# Minibinder variants against a Cro/CI family transcriptional regulator

The target is a Cro/CI family transcriptional regulator from Pseudomonadota.

Target sequence: MNTEKPLDRAARIVGTQAELARRIGVSKGALNQWKDDGRRIPAEYCPAIERETRAAGEAVTCEEMRPDVAWDVLRMQAAPDERAESATADAQE

Starting minibinder sequence: SFSIDELEILVDFFAIMRAFRRMMKDEFKANPELGKQYLEKFKRNLRRYFKREGLNVKALDELLKIEEKMSADEFVEYLESMLEEAEENQ

The predicted pose of the binder on its target:
């Protein structure tokens, strides 16, 4: 059953909700409030959550957390246009 | 001028970009050209997104000139103020 919300999954992957909050630089109270019905994870924290969960072994992606945001605009893959830099890219997405 | 929806998009995107630059500050300090490339690509992709979605590209182009003259914190606050004013006037 894969009904686990992305934020709860992220907390489990890094260890605890408190540890997730500490790693992304917010209070536990703020992170708890994001879980309330009708609330969304603030988009600006999604990259940090993805990075921390990926480092812990299983990425919770920005697209999972905020599917309403056009993350392709924000991706910093080193494939600008069609140029030859693609071979040296730091592929964070 | 921007609609409220456009301002919300801009606030989100530039706040995310600010957070990314903070997260990558050591890397960008060691390689400033990398930071410039990421910001340039972000702006290019944002413009493509506005064009694709039929949003106000002319207003975006003017906004990006202003962005060049501000710090990341100043620019996010500028956008947030514009959004707040737009919400108060609807």
């Amino acid at each position: 059953m894969n009904t686990e919300k992305p934020l709860d999954r992220a907390a489990r992957i890094v260890g605890t909700q408190a540890e997730l909050a500490r790693r992304i630089g917010v209070s536990k109270g703020a992170l708890n409030q994001w879980k309330d019905d009708g609330r969304r994870i603030p988009a600006e924290y999604c990259p940090a959550i993805e990075r921390e969960t990926r480092a812990a072994g299983e990425a919770v992606t920005c697209e999972e957390m905020r599917p309403d945001v056009a993350w392709d605009v924000l991706r910093m893959q080193a494939a600008p246009d069609e140029r030859a830099e693609s071979a040296t890219a730091d592929a964070q997405e | 001028s921007f609609s409220i929806d456009e301002l919300e998009i801009l606030v989100d995107f530039f706040a995310i970009m600010r957070a990314f630059r903070r997260m990558m500050k050591d890397e960008f300090k060691a390689n400033p050209e990398l930071g410039k490339q990421y910001l340039e690509k972000f702006k290019r992709n944002l413009r493509r997104y506005f064009k694709r979605e039929g949003l106000n590209v002319k207003a975006l182009d003017e906004l990006l000139k202003i962005e060049e003259k501000m710090s990341a914190d100043e620019f996010v606050e500028y956008l947030e103020s514009m959004l707040e004013e737009a919400e108060e006037n609807q």

All the structures and binding outcomes here are computed predictions, not measurements.

## 1. Ile16→Phe

Ile16→Phe underperforms the starting design in silico. In binder helix 1, Ile16 rests against the target's Ala43, Glu44, Trp71 and Leu74, whereas the phenylalanine candidate has no reliably predicted binding mode. Both side chains are hydrophobic, so the likely trouble is fitting a large, rigid ring into this space. The starting sequence remains the working design.

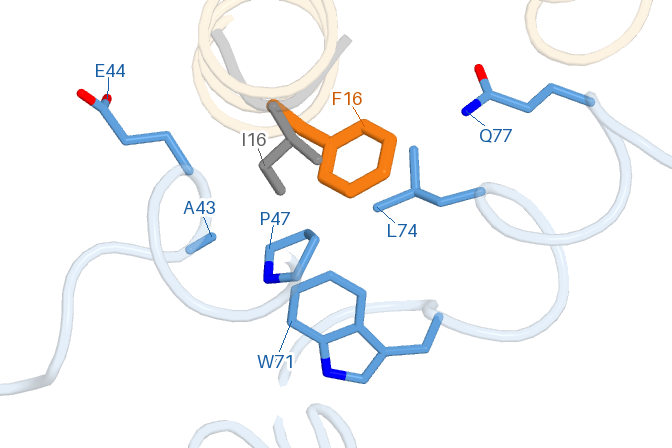
Ile16→Phe, with the old side chain in gray, the new one in orange, and target residues including Ala43, Glu44, Trp71 and Leu74 in blue. The close-ups each come from a single predicted structure, whose polar contacts are dashed; the text goes by what most predictions agree on, which may be fewer bonds.

## 2. Gln37→Met

With Gln37→Met, the candidate performs about as well as the working design in silico. Neither side chain at this helix 2 position keeps a steady contact with the target, so the extra hydrophobic surface presumably has nothing to engage. Gln37 stays.

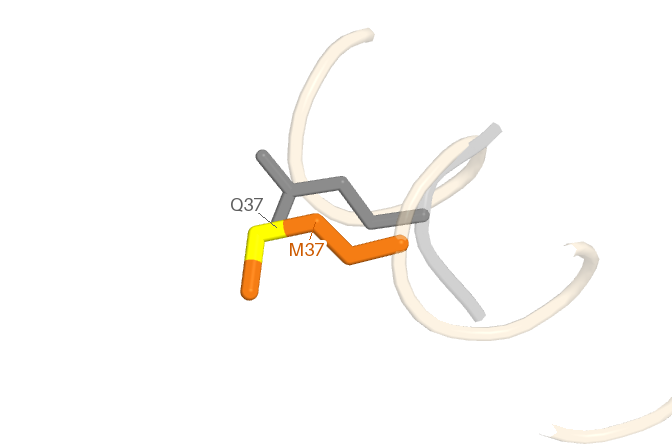
Gln37→Met, with the old binder laid onto the new pose and no target residue close enough to draw.

## 3. Asp12→Asn + Phe42→Tyr

The pair Asp12→Asn + Phe42→Tyr underperforms in silico and is dropped. Binder Asp12 only grazes target Ala43 and Arg66, while Phe42 in helix 2 lies against target Val73 and Leu74. After the mutations, the binder cannot be placed with confidence. Losing a negative charge near arginine could hurt, as could pushing a hydroxyl into a nonpolar contact, but this candidate cannot separate the two.

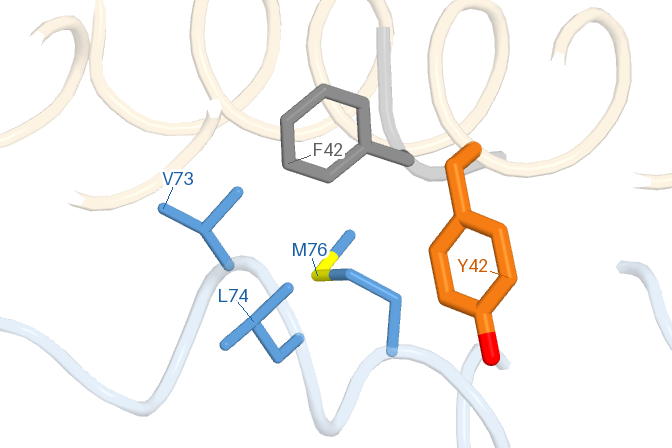
Phe42→Tyr beside target Val73, Leu74 and Met76.

## 4. Phe13→His

In silico, Phe13→His underperforms the working design. The helix 1 phenylalanine covers target Val73 and Leu74, and with histidine the predicted complex becomes uncertain. Histidine keeps a ring but adds nitrogens that need hydrogen-bond partners, probably a poor match for these aliphatic side chains. The mutation is set aside.

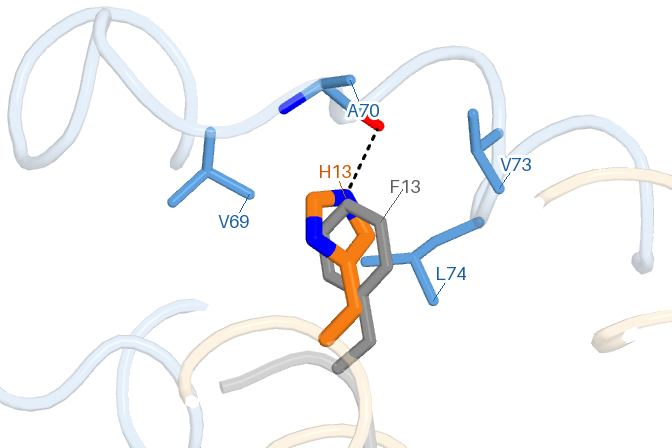
Phe13→His with target Val69, Ala70, Val73 and Leu74.

## 5. Ile16→Asp

The Ile16→Asp candidate underperforms in silico, so isoleucine stays. Its packing around target Trp71 and Leu74 gives way to a complex with no dependable arrangement. A carboxylate is costly to remove from water, and nearby target Glu44 may repel it as well.

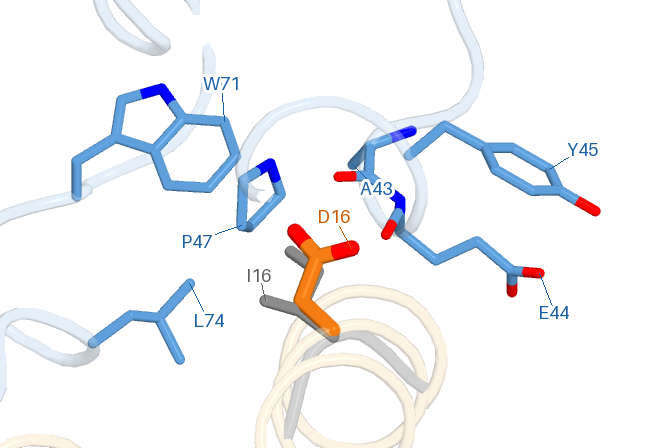
Ile16→Asp laid onto the earlier design's pose, near target Ala43, Glu44, Trp71 and Leu74.

## 6. Tyr38→Arg + Leu46→Arg

Together, Tyr38→Arg + Leu46→Arg underperform the working design in silico. In binder helix 2, Tyr38 has no persistent target contact and Leu46 just brushes target Val73. The double mutant yields no trustworthy pose. Little direct contact is at stake, so the new charges may instead disturb the binder's own packing or its approach to a nonpolar surface. Either mutation could be responsible, and neither is kept.

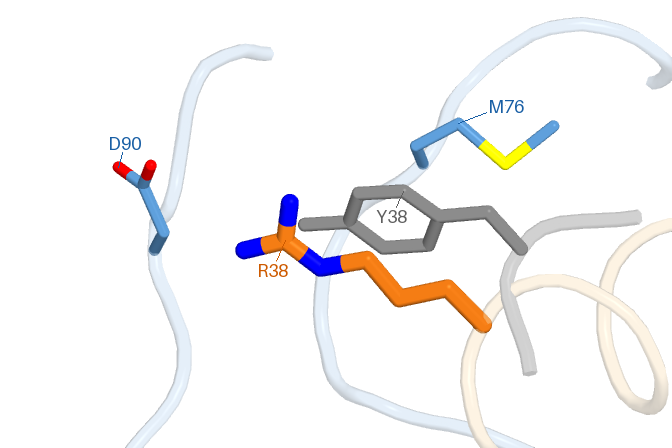
Tyr38→Arg laid onto the earlier design's pose, with target Met76 and Asp90.

## 7. Phe13→Val

Phe13→Val comes out roughly level with the working design in silico. Valine gives up the ring's contacts with target Val73 and Leu74 and only skims Ala70. However, the binder shifts, bringing its Asp12 against target Val69. That adjustment may offset the lost packing, which suggests that an aromatic ring is not essential here. The working design is unchanged.

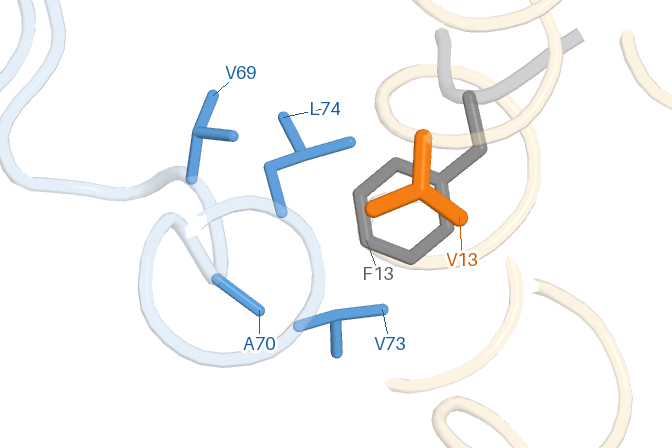
Phe13→Val near target Val69, Ala70, Val73 and Leu74.

## 8. Ile16→Gly

Carrying Ile16→Gly, the binder underperforms in silico. The side chain that meets target Ala43, Glu44, Trp71 and Leu74 is removed entirely, and no convincing pose remains. Glycine offers little packing surface and tends to destabilize helices, either of which could explain the result. It is not carried forward.

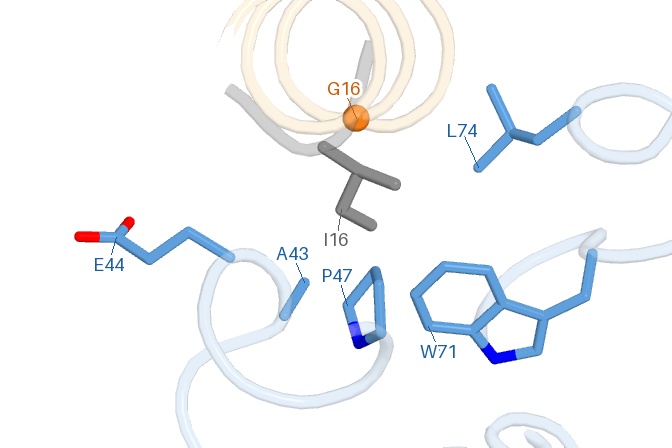
Ile16→Gly with target Ala43, Glu44, Pro47, Trp71 and Leu74.

## 9. Ile16→Gln + Glu27→Gln

Ile16→Gln + Glu27→Gln underperforms in silico and is discarded. Binder Glu27, further along helix 1, makes no lasting target contact, whereas Ile16 sits in the interface. With both changed, the binding mode is unresolved. A polar amide facing target Trp71 and Leu74 is the more plausible cause, although the pairing leaves that unproven.

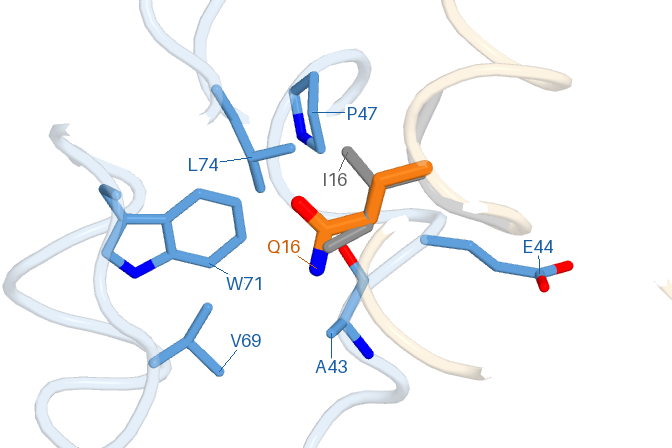
Ile16→Gln laid onto the earlier design's pose, near target Ala43, Glu44, Trp71 and Leu74.

## 10. Ala59→Leu + Leu79→Phe

The candidate with Ala59→Leu + Leu79→Phe underperforms in silico. These positions, in binder helices 3 and 4, have no stable contact with the target, yet the mutant loses its well-defined placement. The interface contacts do not explain this. Larger side chains might strain the binder's fold, and both mutations are left behind.

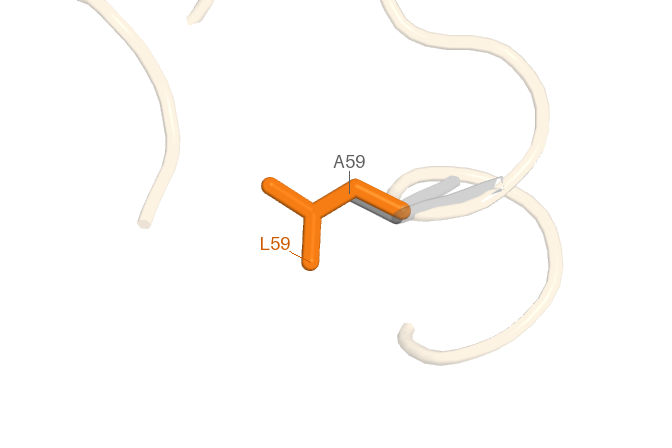
Ala59→Leu laid onto the earlier design's pose, with no target residue near enough to show.

## 11. Phe13→Leu

Phe13→Leu outperforms the working design in silico by a wide margin. Leucine preserves the contacts with target Val73 and Leu74 and also reaches Ala70. As the pose shifts, binder Asp12 settles against target Val69, while binder Asn45 loses its packing with Val73.

A reasonable reading is that this patch favors a nonpolar side chain of a particular shape. Leucine reaches further than valine, adapts more readily than a flat phenyl ring, and avoids histidine's polarity. This candidate becomes the working design.

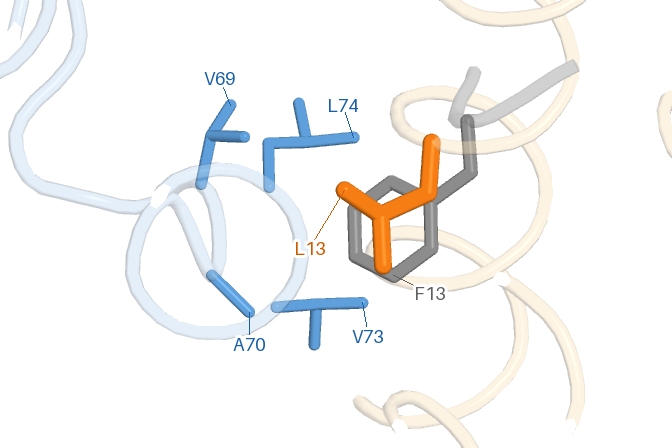
Phe13→Leu alongside target Val69, Ala70, Val73 and Leu74.

## 12. Phe20→Ile + Lys41→Met

Adding Phe20→Ile + Lys41→Met gives a candidate that outperforms the working design in silico. In helix 1, Ile20 meets target Pro47, where Phe20 has no consistent contact. In helix 2, Lys41 lies against target Gln77 and hydrogen-bonds to its backbone, while Met41 engages target Met76 instead.

The binder also moves. Its Ala19 gains contact with target Glu44, and its Met23 with target Pro47 and Ala48. In exchange, binder Asp12 leaves target Val69, Leu13 leaves target Ala70, and Tyr38 loses a backbone hydrogen bond with target Gln77. The new, largely nonpolar packing appears to outweigh these losses, though neither mutation can be credited alone. Both enter the working design.

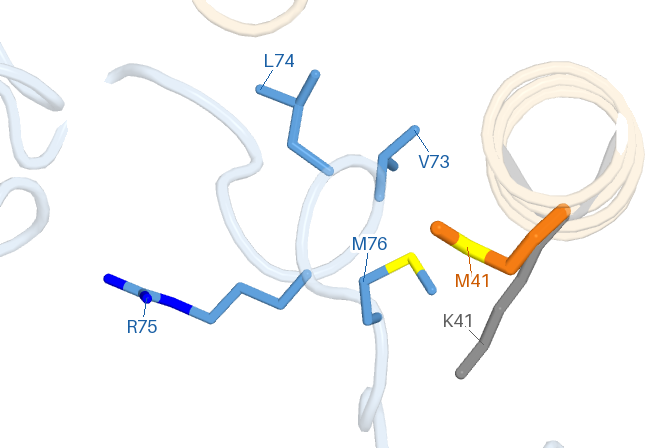
Lys41→Met with target Val73, Leu74, Arg75 and Met76, the old binder laid onto the new pose.

## 13. Met23→Leu

Met23→Leu makes little difference in silico. Methionine in helix 1 lies across target Pro47, Ala48 and Arg51. Leucine still packs against Pro47 and Ala48 and meets Arg51 through a backbone hydrogen bond. The two similarly sized hydrophobic residues seem interchangeable here, and the working design retains Met23.

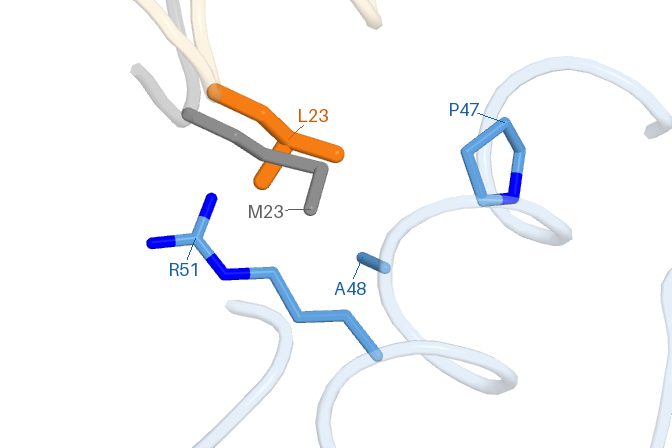
Met23→Leu next to target Pro47, Ala48 and Arg51.

## 14. Tyr49→Phe + Lys51→Leu

In silico, the combination Tyr49→Phe + Lys51→Leu underperforms. Either ring at position 49 in helix 2 contacts target Ala70 and Val73, and neither residue at 51 engages the target steadily. The contacts therefore offer no explanation. The missing hydroxyl or the swap of a charge for a hydrophobic group might matter, but their effects are not separated. Neither mutation is adopted.

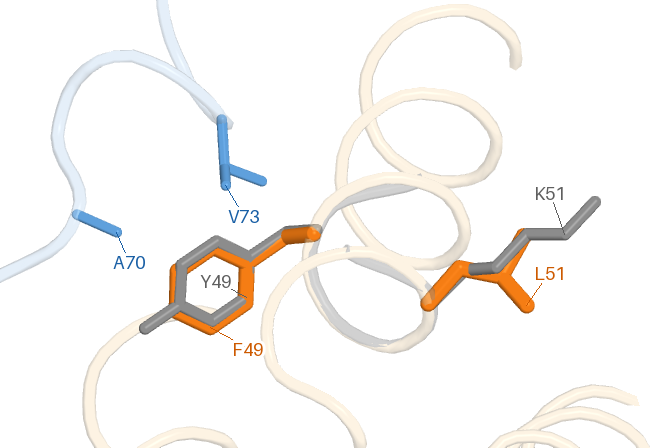
Tyr49→Phe + Lys51→Leu with target Ala70 and Val73, the old binder laid onto the new pose.

## 15. Ser1→Gln

Ser1→Gln performs on a par with the working design in silico. The binder's N-terminal residue forms no regular target contact in either version. A shift in pose brings binder Met17 against target Leu74, but without a clear predicted benefit, so Ser1 stays.

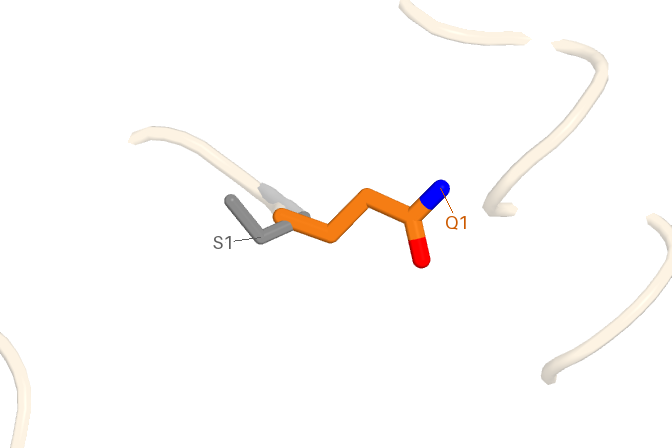
Ser1→Gln, with the old binder laid onto the new pose and no target residue within drawing range.

## 16. Ile16→Ala

With Ile16→Ala, the candidate outperforms the working design in silico and replaces it. Isoleucine in this background touches target Ala43, Pro47, Trp71 and Leu74. Alanine keeps only Trp71, while binder Asp12 regains its contact with target Val69.

A methyl group may let helix 1 seat more comfortably while still offering a nonpolar surface, and alanine strongly favors helices. That would fit the poorer results with bulky phenylalanine, polar aspartate and glutamine, and flexible glycine. Those candidates lack Leu13, Ile20 and Met41, however, so alanine's advantage may depend on its new surroundings.

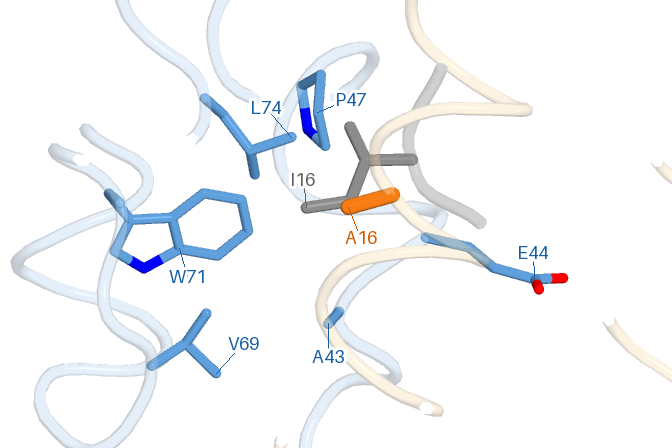
Ile16→Ala among target Ala43, Glu44, Pro47, Val69, Trp71 and Leu74.

## 17. Met17→Lys + Gln37→Lys

Met17→Lys + Gln37→Lys roughly matches the working design in silico. Binder Met17 rests on target Leu74, which Lys17 hardly reaches, and position 37 still has no steady partner on the target. Binder Leu34 picks up a contact with target Met76, possibly compensating for the loss. Neither lysine is carried forward.

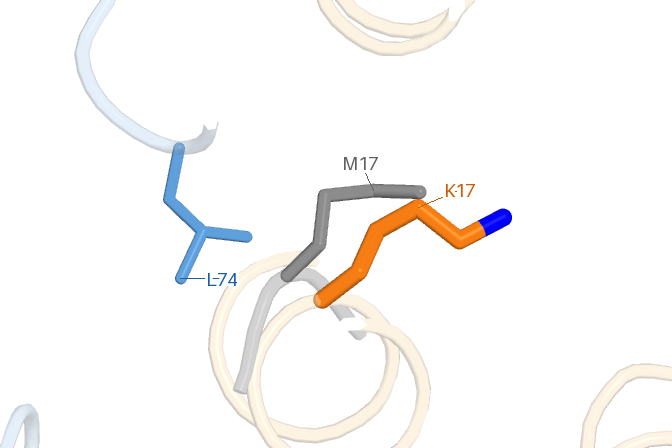
Met17→Lys beside target Leu74.

## What the predictions favor

The best design overall carries Phe13→Leu + Ile16→Ala + Phe20→Ile + Lys41→Met, and it far outperforms the starting design in silico.

Final sequence: SFSIDELEILVDLFAAMRAIRRMMKDEFKANPELGKQYLEMFKRNLRRYFKREGLNVKALDELLKIEEKMSADEFVEYLESMLEEAEENQ

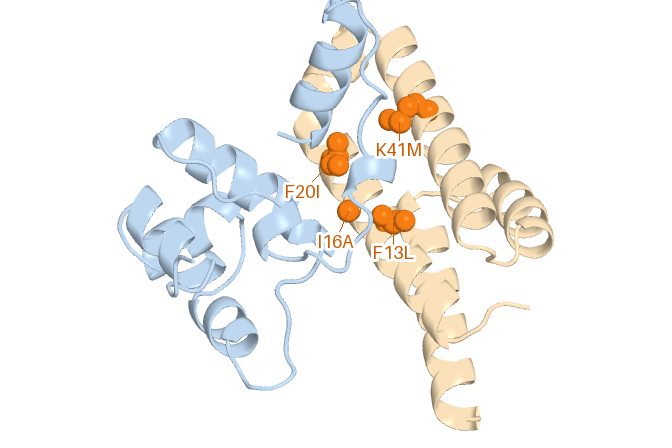
The whole final complex, with the target in pale blue, the binder in pale orange, and side chains that differ from the start as orange spheres.

The predictions favor a mainly nonpolar face on binder helices 1 and 2, centered on target Val73 and Leu74. In the confidently modelled final complex, binder Leu13 and Phe42 contact both residues, with Met17, Ile20, Leu46 and Tyr49 around them. Binder Ile20 and Met23 extend this surface to target Pro47, and Met41 extends it to target Arg75 and Met76.

Polar contacts border that face. Binder Asp12, Arg18 and Arg52 form predicted salt bridges with target Arg66, Glu44 and Asp72, respectively, although Asp12 also lies near the like charge of target Asp68. Binder Tyr38 and Asn45 hydrogen-bond to the target backbone along Val73 to Arg75. No candidate tests these polar contacts individually.

The clearest computed preferences are leucine at binder position 13 and, in the final background, a small alanine at 16 facing target Trp71. Ile20 and Met41 are favored as a pair, and position 23 accepts methionine or leucine. The predictions argue against histidine at 13 and against a bulky ring, an acidic group or glycine at 16. From paired mutations, they more tentatively discourage added polarity at 16, 42 and 46, and extra bulk in the supporting helices. Overall, they favor nonpolar side chains sized to fit each site over simply larger ones.